The target is a pyridoxamine 5'-phosphate oxidase family protein from Aeromicrobium, possibly a single domain of it. The site spans a helix near the N-terminus and the neighboring strands and loops. The binder is a nanobody, numbered sequentially along its chain. All structures are models of the complex, and all binding outcomes are predicted from them rather than measured.

Target sequence: MSQTGPTVLDHDEALALLGAGVVGRIAFVDHDGTLQLVPVNYRELDGDVFWLTAAGGILARSADADQVAFQVDHHDDTFQSGWSILLRGRAEVVHDEGLAATLADRGLRPWAPGERTTLVRLRAAAMTGRRVRLAPA

Starting nanobody: QVQLVESGGGLVQAGGSLRLSCAASRSTESIVLYGWYRQAPGKQRELVADILLKGSTNYADSVKGRFTIARDNAKNTAYLQMNSLKPEDTAVYYCNAIPYGSGPNGLWGQGTQVTVSS

Predicted structure:
Amino acid sequence: MSQTGPTVLDHDEALALLGAGVVGRIAFVDHDGTLQLVPVNYRELDGDVFWLTAAGGILARSADADQVAFQVDHHDDTFQSGWSILLRGRAEVVHDEGLAATLADRGLRPWAPGERTTLVRLRAAAMTGRRVRLAPA
Amino acid sequence: QVQLVESGGGLVQAGGSLRLSCAASRSTESIVLYGWYRQAPGKQRELVADILLKGSTNYADSVKGRFTIARDNAKNTAYLQMNSLKPEDTAVYYCNAIPYGSGPNGLWGQGTQVTVSS
Repeated sequence: MSQTGPTVLDHDEALALLGAGVVGRIAFVDHDGTLQLVPVNYRELDGDVFWLTAAGGILARSADADQVAFQVDHHDDTFQSGWSILLRGRAEVVHDEGLAATLADRGLRPWAPGERTTLVRLRAAAMTGRRVRLAPA
Repeated sequence: QVQLVESGGGLVQAGGSLRLSCAASRSTESIVLYGWYRQAPGKQRELVADILLKGSTNYADSVKGRFTIARDNAKNTAYLQMNSLKPEDTAVYYCNAIPYGSGPNGLWGQGTQVTVSS
């Protein structure tokens, strides 16, 4: 019967939906054992997720964690549709100004001109995705 | 700004066919997802079909086997071929298009009426 739970997405479907989003959440275990869950503005490029962070902030410490999870979703109650994407991997600080410029052209920019930020990449080791099942006619 | 223009609606007898088109005007980004939704009088708007950039499709159970969604990326256009139409398919049909990096709500067309007479 085709009326059970969310449909599992294949890789290309999940990647496409990841590319549509602009805000997600990252989770990691901080230095002191605290489980952090922090919203981020992000962009996808070539299967990796990128965000900007202030130096010394919570998001910068994600680069020290053994594992980082990233999640993005969309749910529309009106159309009874939705999807979610979960990534797991390792985060790293990126020092490549060309890559930063490419991402800026795709809309990943600091809020204020001149704001000093650091680019962080999540190198995805695993990706899963699901879509909410459509309501019967 | 990217605008969506739907066309192809109309009046058709049960058992007949229609082809809807959704043309996206200028876009600097690929359209990640085109979706067709419909809303009948007194009902909630519902997803009918969608298609991802690389061709993967999803259909509502009520239209599976009768409707086919397709896209032409060179023309920035999505199509909904509707065969074996039933009076229950009568609705306003809306196109949704989601550009890369736009956020998940994307852009909506104004709707085109499909009326299926018995």

Initially, the nanobody's CDR loops meet the target helix from Glu13 to Ala20, its framework rests against target Phe79 and Leu134, and its Asp50 and Asp61 pair with target Arg131 and Arg133. Each mutant is compared with the parent sequence, meaning the best design up to that point.

The V32L mutation is computed to be negative for binding. In the parent sequence, Val32 of CDR1 lies against target Ala16, whereas the mutant cannot be placed reliably on the target. Leucine is also hydrophobic but longer, which suggests limited room against this helix. Val32 is retained.

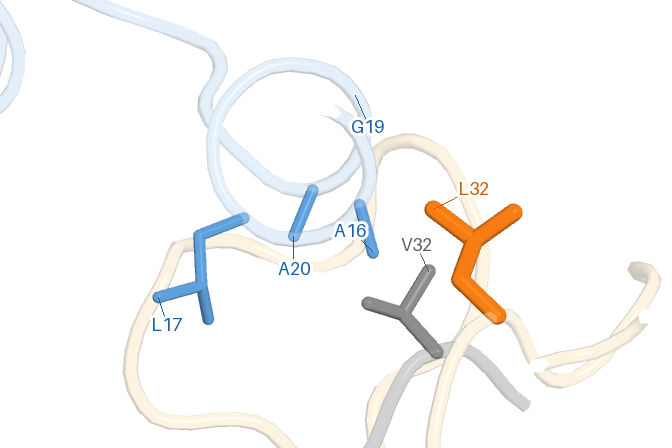
V32L near target Ala16, Leu17, Gly19 and Ala20, with the old side chain gray, the new one orange and target residues blue. The close-ups each come from a single predicted structure, whose polar contacts are dashed; the text follows the consensus of the predictions, so the two can differ.

The L52N mutant is predicted to bind the target far worse and is dropped. Leu52 of CDR2 covers target Glu13 and Leu17, and with asparagine the model finds no dependable binding arrangement. A shorter, polar amide is probably a poor partner for Leu17 and the aliphatic stem of Glu13.

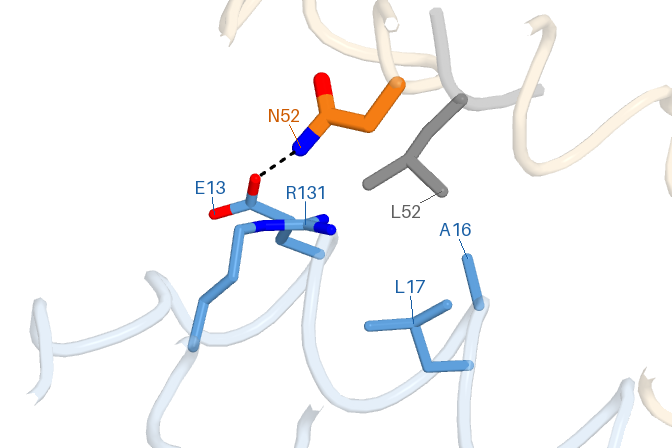
L52N with target Glu13, Ala16, Leu17 and Arg131.

The sequence containing K54N is expected to bind about as tightly as the parent sequence. Lys54 of CDR2 only grazes target Asp12, while asparagine sits against it more fully. The closer contact comes without the positive charge and brings no net advantage, so lysine stays.

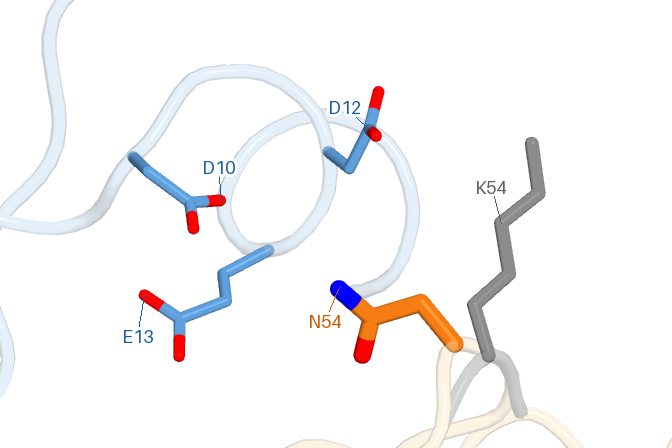
K54N with target Asp10, Asp12 and Glu13.

D50F/S56T/G101L is computed to be strongly negative for binding and is rejected. In the parent sequence, CDR2 Asp50 forms a salt bridge with target Arg131, Ser56 hydrogen-bonds to target Glu13, and CDR3 Gly101 pairs backbone to backbone with target Gly19. The mutant's position on the target is uncertain. Removing the charge opposite Arg131 is a plausible cause, but the three mutations cannot be separated.

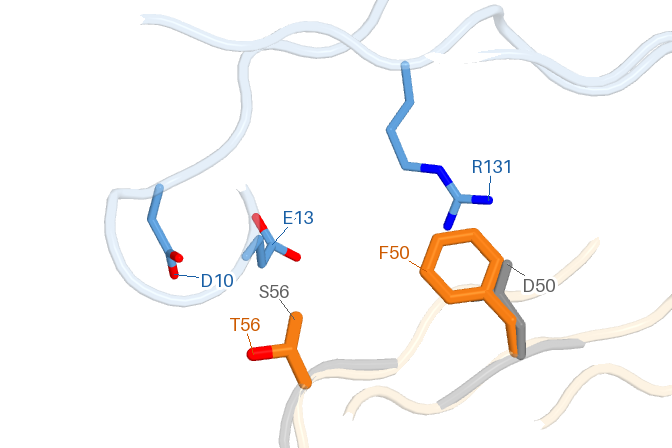
S56T and D50F laid onto the earlier design's pose, with target Asp10, Glu13 and Arg131.

The Y59R mutant shows neither gain nor loss in predicted binding and is not kept. Tyr59 of CDR2 brushes target Leu134, and arginine brushes target Arg133 instead. The position appears too peripheral for the added charge to matter.

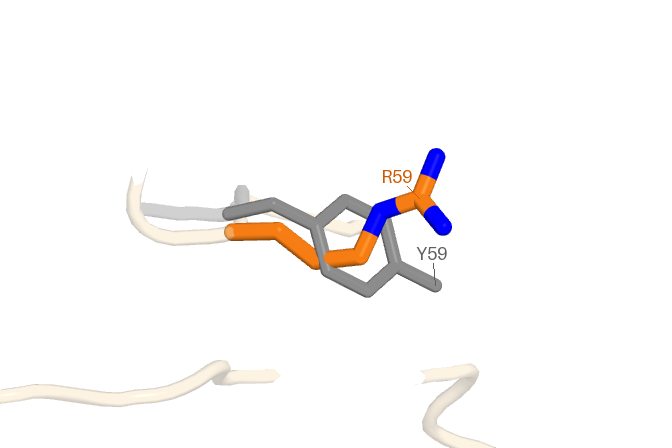
Y59R, with no target residue close enough to be drawn.

With S102T, the modeled complex is about as tight as before, and Ser102 is retained. Either residue at this CDR3 position makes only glancing contact with target Ala20 and Val22. Framework residues Tyr37, Arg45 and Trp108 lose contact with target Phe79 at no evident cost, suggesting that this patch contributes little.

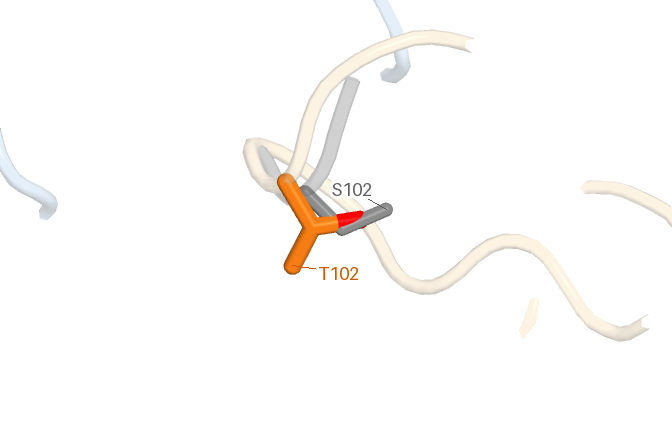
S102T, with no target residue near enough to be shown.

T28I/S30T/I98L is computed to be neutral for binding. CDR1 positions 28 and 30 have no persistent target contact before or after mutation. In CDR3, Leu98 lies against target Ala20, which Ile98 only skims. Binder Lys54 also gains contact with target Asp12, while binder Tyr100 loses a hydrogen bond to target Glu44. These small changes may cancel, and the parent sequence stands.

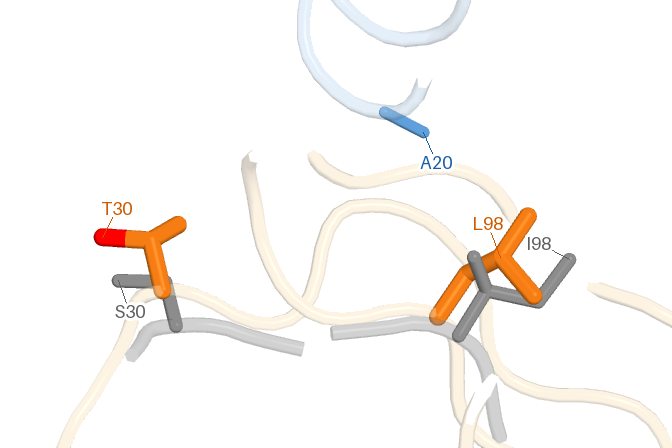
I98L and S30T with target Ala20.

The G101F mutant is predicted to bind better and becomes the parent sequence. Phe101 in CDR3 preserves the backbone hydrogen bond to target Gly19 and adds contact with target Arg106. Aromatic rings pair well with arginine side chains, which may contribute here.

The nanobody also shifts on the target, so the gain need not be local. Its Val32 reaches target Leu17, and its Tyr37 leaves target Phe79 to rest against and hydrogen-bond with Asp76. Binder Arg45 likewise leaves Phe79, and binder Ser56 loses its hydrogen bond to target Glu13.

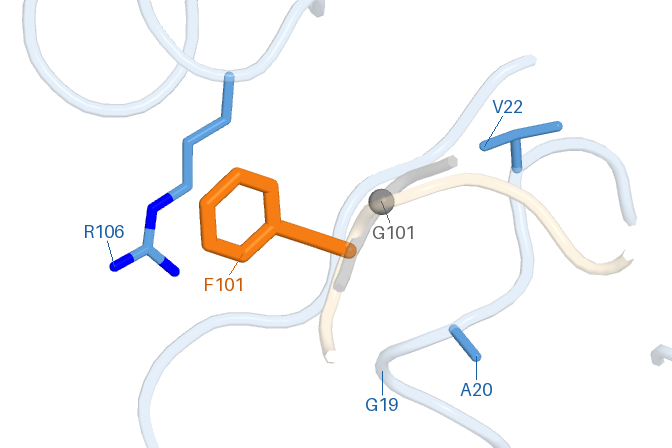
G101F with target Gly19, Ala20, Val22 and Arg106.

The sequence containing N58G/F101G/P104G is expected to bind with essentially unchanged tightness and is not adopted. In CDR2, Gly58 gives up the hydrogen bond from Asn58 to the target Gln80 backbone and only grazes Arg133. Gly101 keeps the bond to target Gly19 but loses Arg106. In CDR3, the contact of Pro104 with target His74 gives way to a hydrogen bond from the Gly104 backbone.

The nanobody shifts again: its Tyr37 leaves target Asp76 and Thr78, Tyr37 and Arg45 return to target Phe79, and its Gln44 meets target Pro136. These gains may offset the losses, so Phe101 is not indispensable in every context.

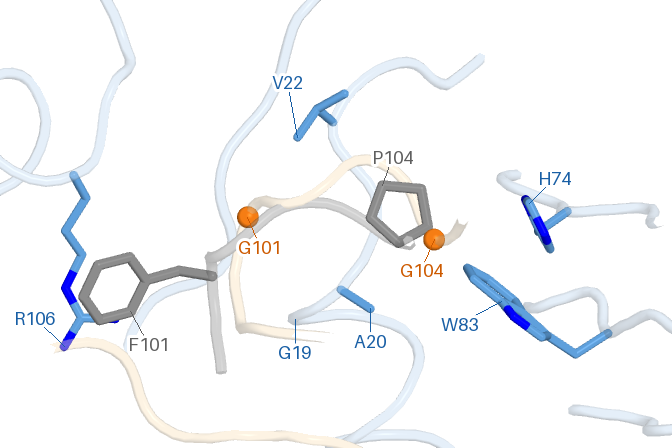
F101G and P104G with target Gly19, Ala20, Val22, His74, Trp83 and Arg106.

L52A/L53F/K54Y is computed to be strongly negative for binding and is discarded. In the parent sequence, CDR2 Leu52 contacts target Glu13, Leu17 and Arg131, and Leu53 lightly touches Glu13 and Ala16. Lys54 now forms a salt bridge with target Asp12 and a backbone hydrogen bond to Glu13. No trustworthy complex emerges for the mutant. The result is consistent with L52N in suggesting a need for hydrophobic bulk at position 52, although the two new aromatic rings could also be responsible.

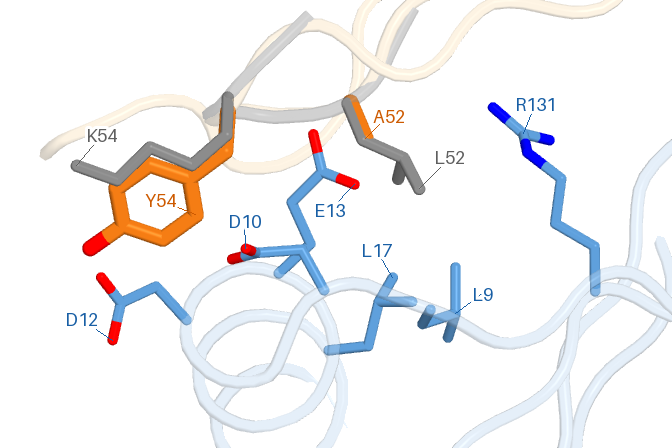
K54Y and L52A laid onto the earlier design's pose, with target Leu9, Asp10, Asp12, Glu13, Leu17 and Arg131.

The V32T/L53W/Y59F mutant is predicted to bind far worse and is dropped. In the parent sequence, Val32 sits against target Ala16 and Leu17, Leu53 skims Glu13 and Ala16, and Tyr59 skims Arg133. The mutant has no well-defined placement. A hydroxyl on a nonpolar patch or a bulky indole beside the helix could be the cause, but neither is tested alone.

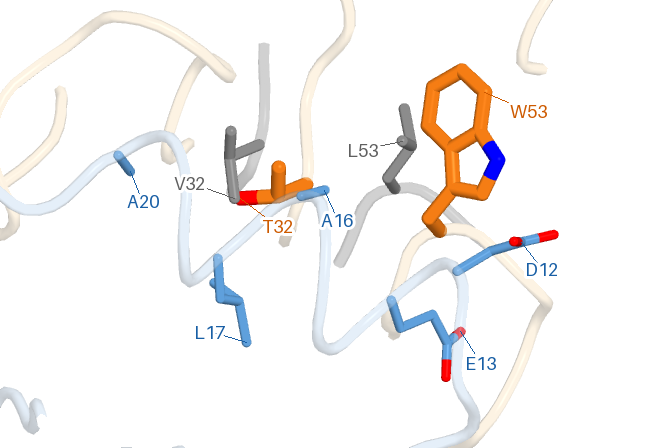
V32T and L53W with target Asp12, Glu13, Ala16, Leu17 and Ala20.

The sequence containing P104Y is expected to bind much more tightly and becomes the parent sequence. Pro104 of CDR3 contacts only target His74. Tyrosine extends into a pocket lined by target Leu17, Ala20, Gly21, Val72, His74 and Trp83, and hydrogen-bonds to Trp83 and the Leu17 backbone. Its ring probably buries nonpolar surface beyond the reach of proline or glycine, while its hydroxyl finds polar partners.

Around it, binder Leu33 and Ile98 gain contact with target Trp83, and binder Val32 with Ala20. The gain comes despite loss of the binder's Leu52 contact with Arg131, Lys54 salt bridge with Asp12 and Tyr100 hydrogen bond to Glu44.

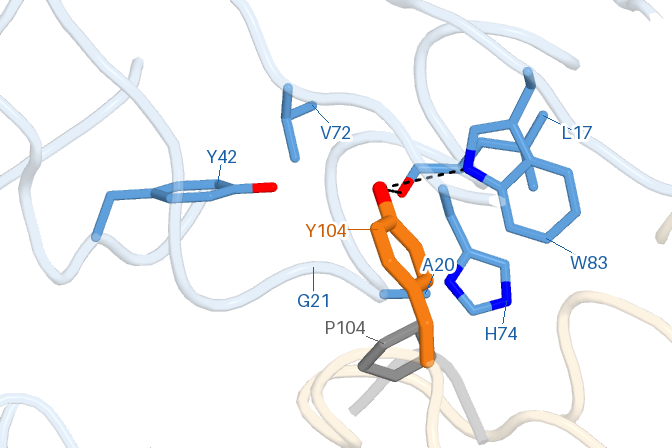
P104Y with target Leu17, Ala20, Gly21, Tyr42, Val72, His74 and Trp83.

V32P/L33Y/N58D is computed to be positive for binding and is carried forward. In CDR1, the compact Pro32 keeps contact with target Ala16 and Ala20 but releases Leu17. Tyr33 lies against target Trp83, as leucine does, and adds a hydrogen bond to Ser81. In CDR2, Asp58 trades the contacts of asparagine with the target Gln80 backbone and Arg131 for a salt bridge with Arg133, which binder Asp61 relinquishes.

Elsewhere, binder Lys54 and Ser56 regain their bonds to target Asp12 and Glu13. Binder Tyr104 adds contact with target Asp73 but loses its hydrogen bond to Trp83. Better polar complementarity may explain the gain, though no single mutation can be credited.

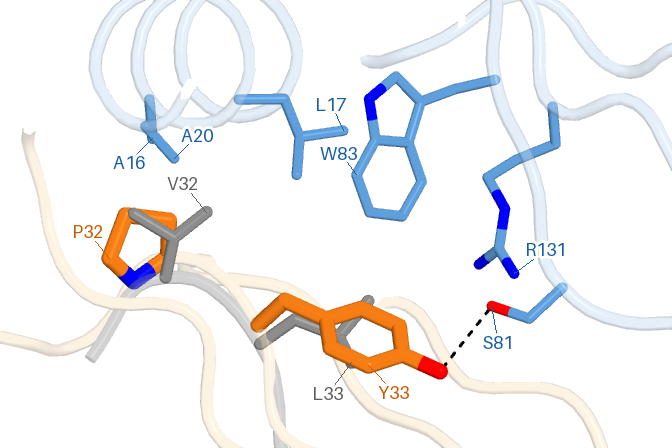
V32P and L33Y with target Ala16, Leu17, Ala20, Ser81, Trp83 and Arg131.

The Y59A mutant neither gains nor loses in predicted binding and is not kept. Tyr59 has only a marginal contact with target Arg133, and alanine has no lasting contact at all. As with Y59R, this side chain seems to contribute little to the interface.

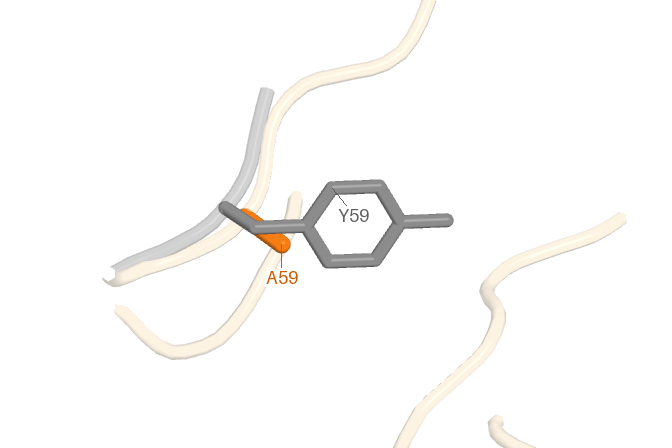
Y59A, with no target residue within drawing range.

With G55K, modeled binding is about as tight as that of the parent sequence, which is retained. This CDR2 position hydrogen-bonds to target Glu13 through its backbone, an interaction lysine preserves. The new charge forms no salt bridge, and binder Lys54 loses its own with target Asp12.

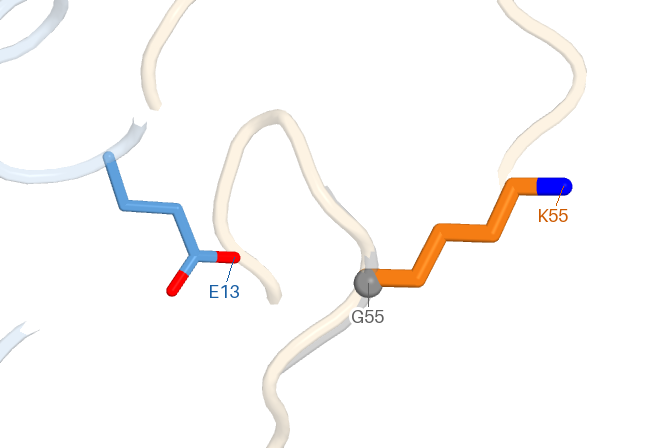
G55K with target Glu13.

D58E is computed to be neutral for binding, and Asp58 stays. The longer glutamate keeps the salt bridge with target Arg133 while its side chain settles against Arg131 instead. Either acid appears to suit this basic patch.

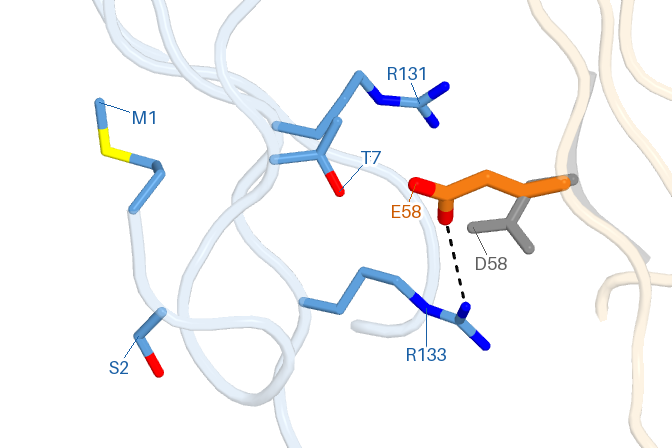
D58E with target Met1, Ser2, Thr7, Arg131 and Arg133.

The D50E mutant is predicted to bind no better and no worse, and is not adopted. Both acids at this CDR2 position hydrogen-bond to target Ser81 and form a salt bridge with Arg131. Binder Leu52 regains contact with Arg131 without evident benefit. With the charge preserved, the extra length seems to be tolerated.

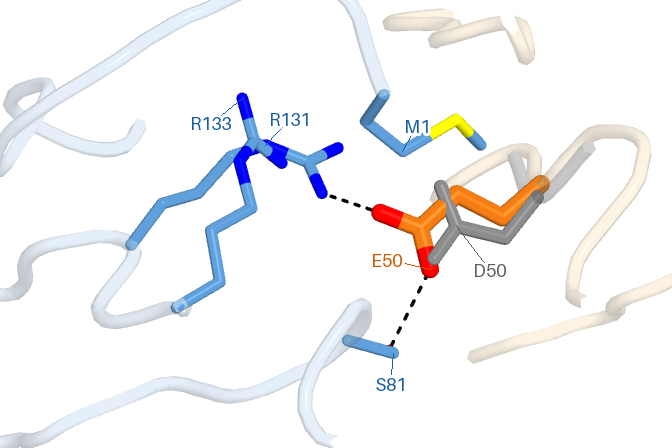
D50E with target Met1, Ser81, Arg131 and Arg133.

The best design carries V32P/L33Y/N58D/G101F/P104Y. It is predicted to bind far better than the starting nanobody, and its interface is modeled with confidence.

Final nanobody: QVQLVESGGGLVQAGGSLRLSCAASRSTESIPYYGWYRQAPGKQRELVADILLKGSTDYADSVKGRFTIARDNAKNTAYLQMNSLKPEDTAVYYCNAIPYFSGYNGLWGQGTQVTVSS

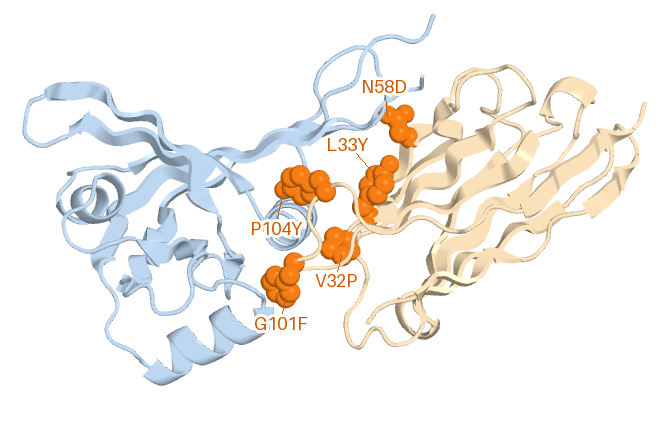
The final complex, with the target pale blue, the binder pale orange and side chains that differ from the start as orange spheres.

The predictions favor, above all, a tyrosine at binder position 104 filling the pocket between target Leu17, His74 and Trp83, flanked by Tyr33 and Ile98 on Trp83. Along the target helix, they favor leucine at 52, a compact nonpolar residue at 32, and backbone hydrogen bonds from CDR2 to Glu13 and from CDR3 to Gly19 and Ala20. Phenylalanine at 101 is favored beside target Arg106, although its benefit may depend on context. Acids of either length at 50 and 58 complement target Arg131 and Arg133, while framework Tyr37 and Arg45 engage target Asp76 and Asp77.

The predictions argue against leucine at 32 and asparagine at 52. Less conclusively, because these changes occur only in combinations, they disfavor alanine at 52, large aromatics at 53 and loss of the acid at 50. The substitutions tried singly at 54, 55, 59 and 102 offer no predicted gain.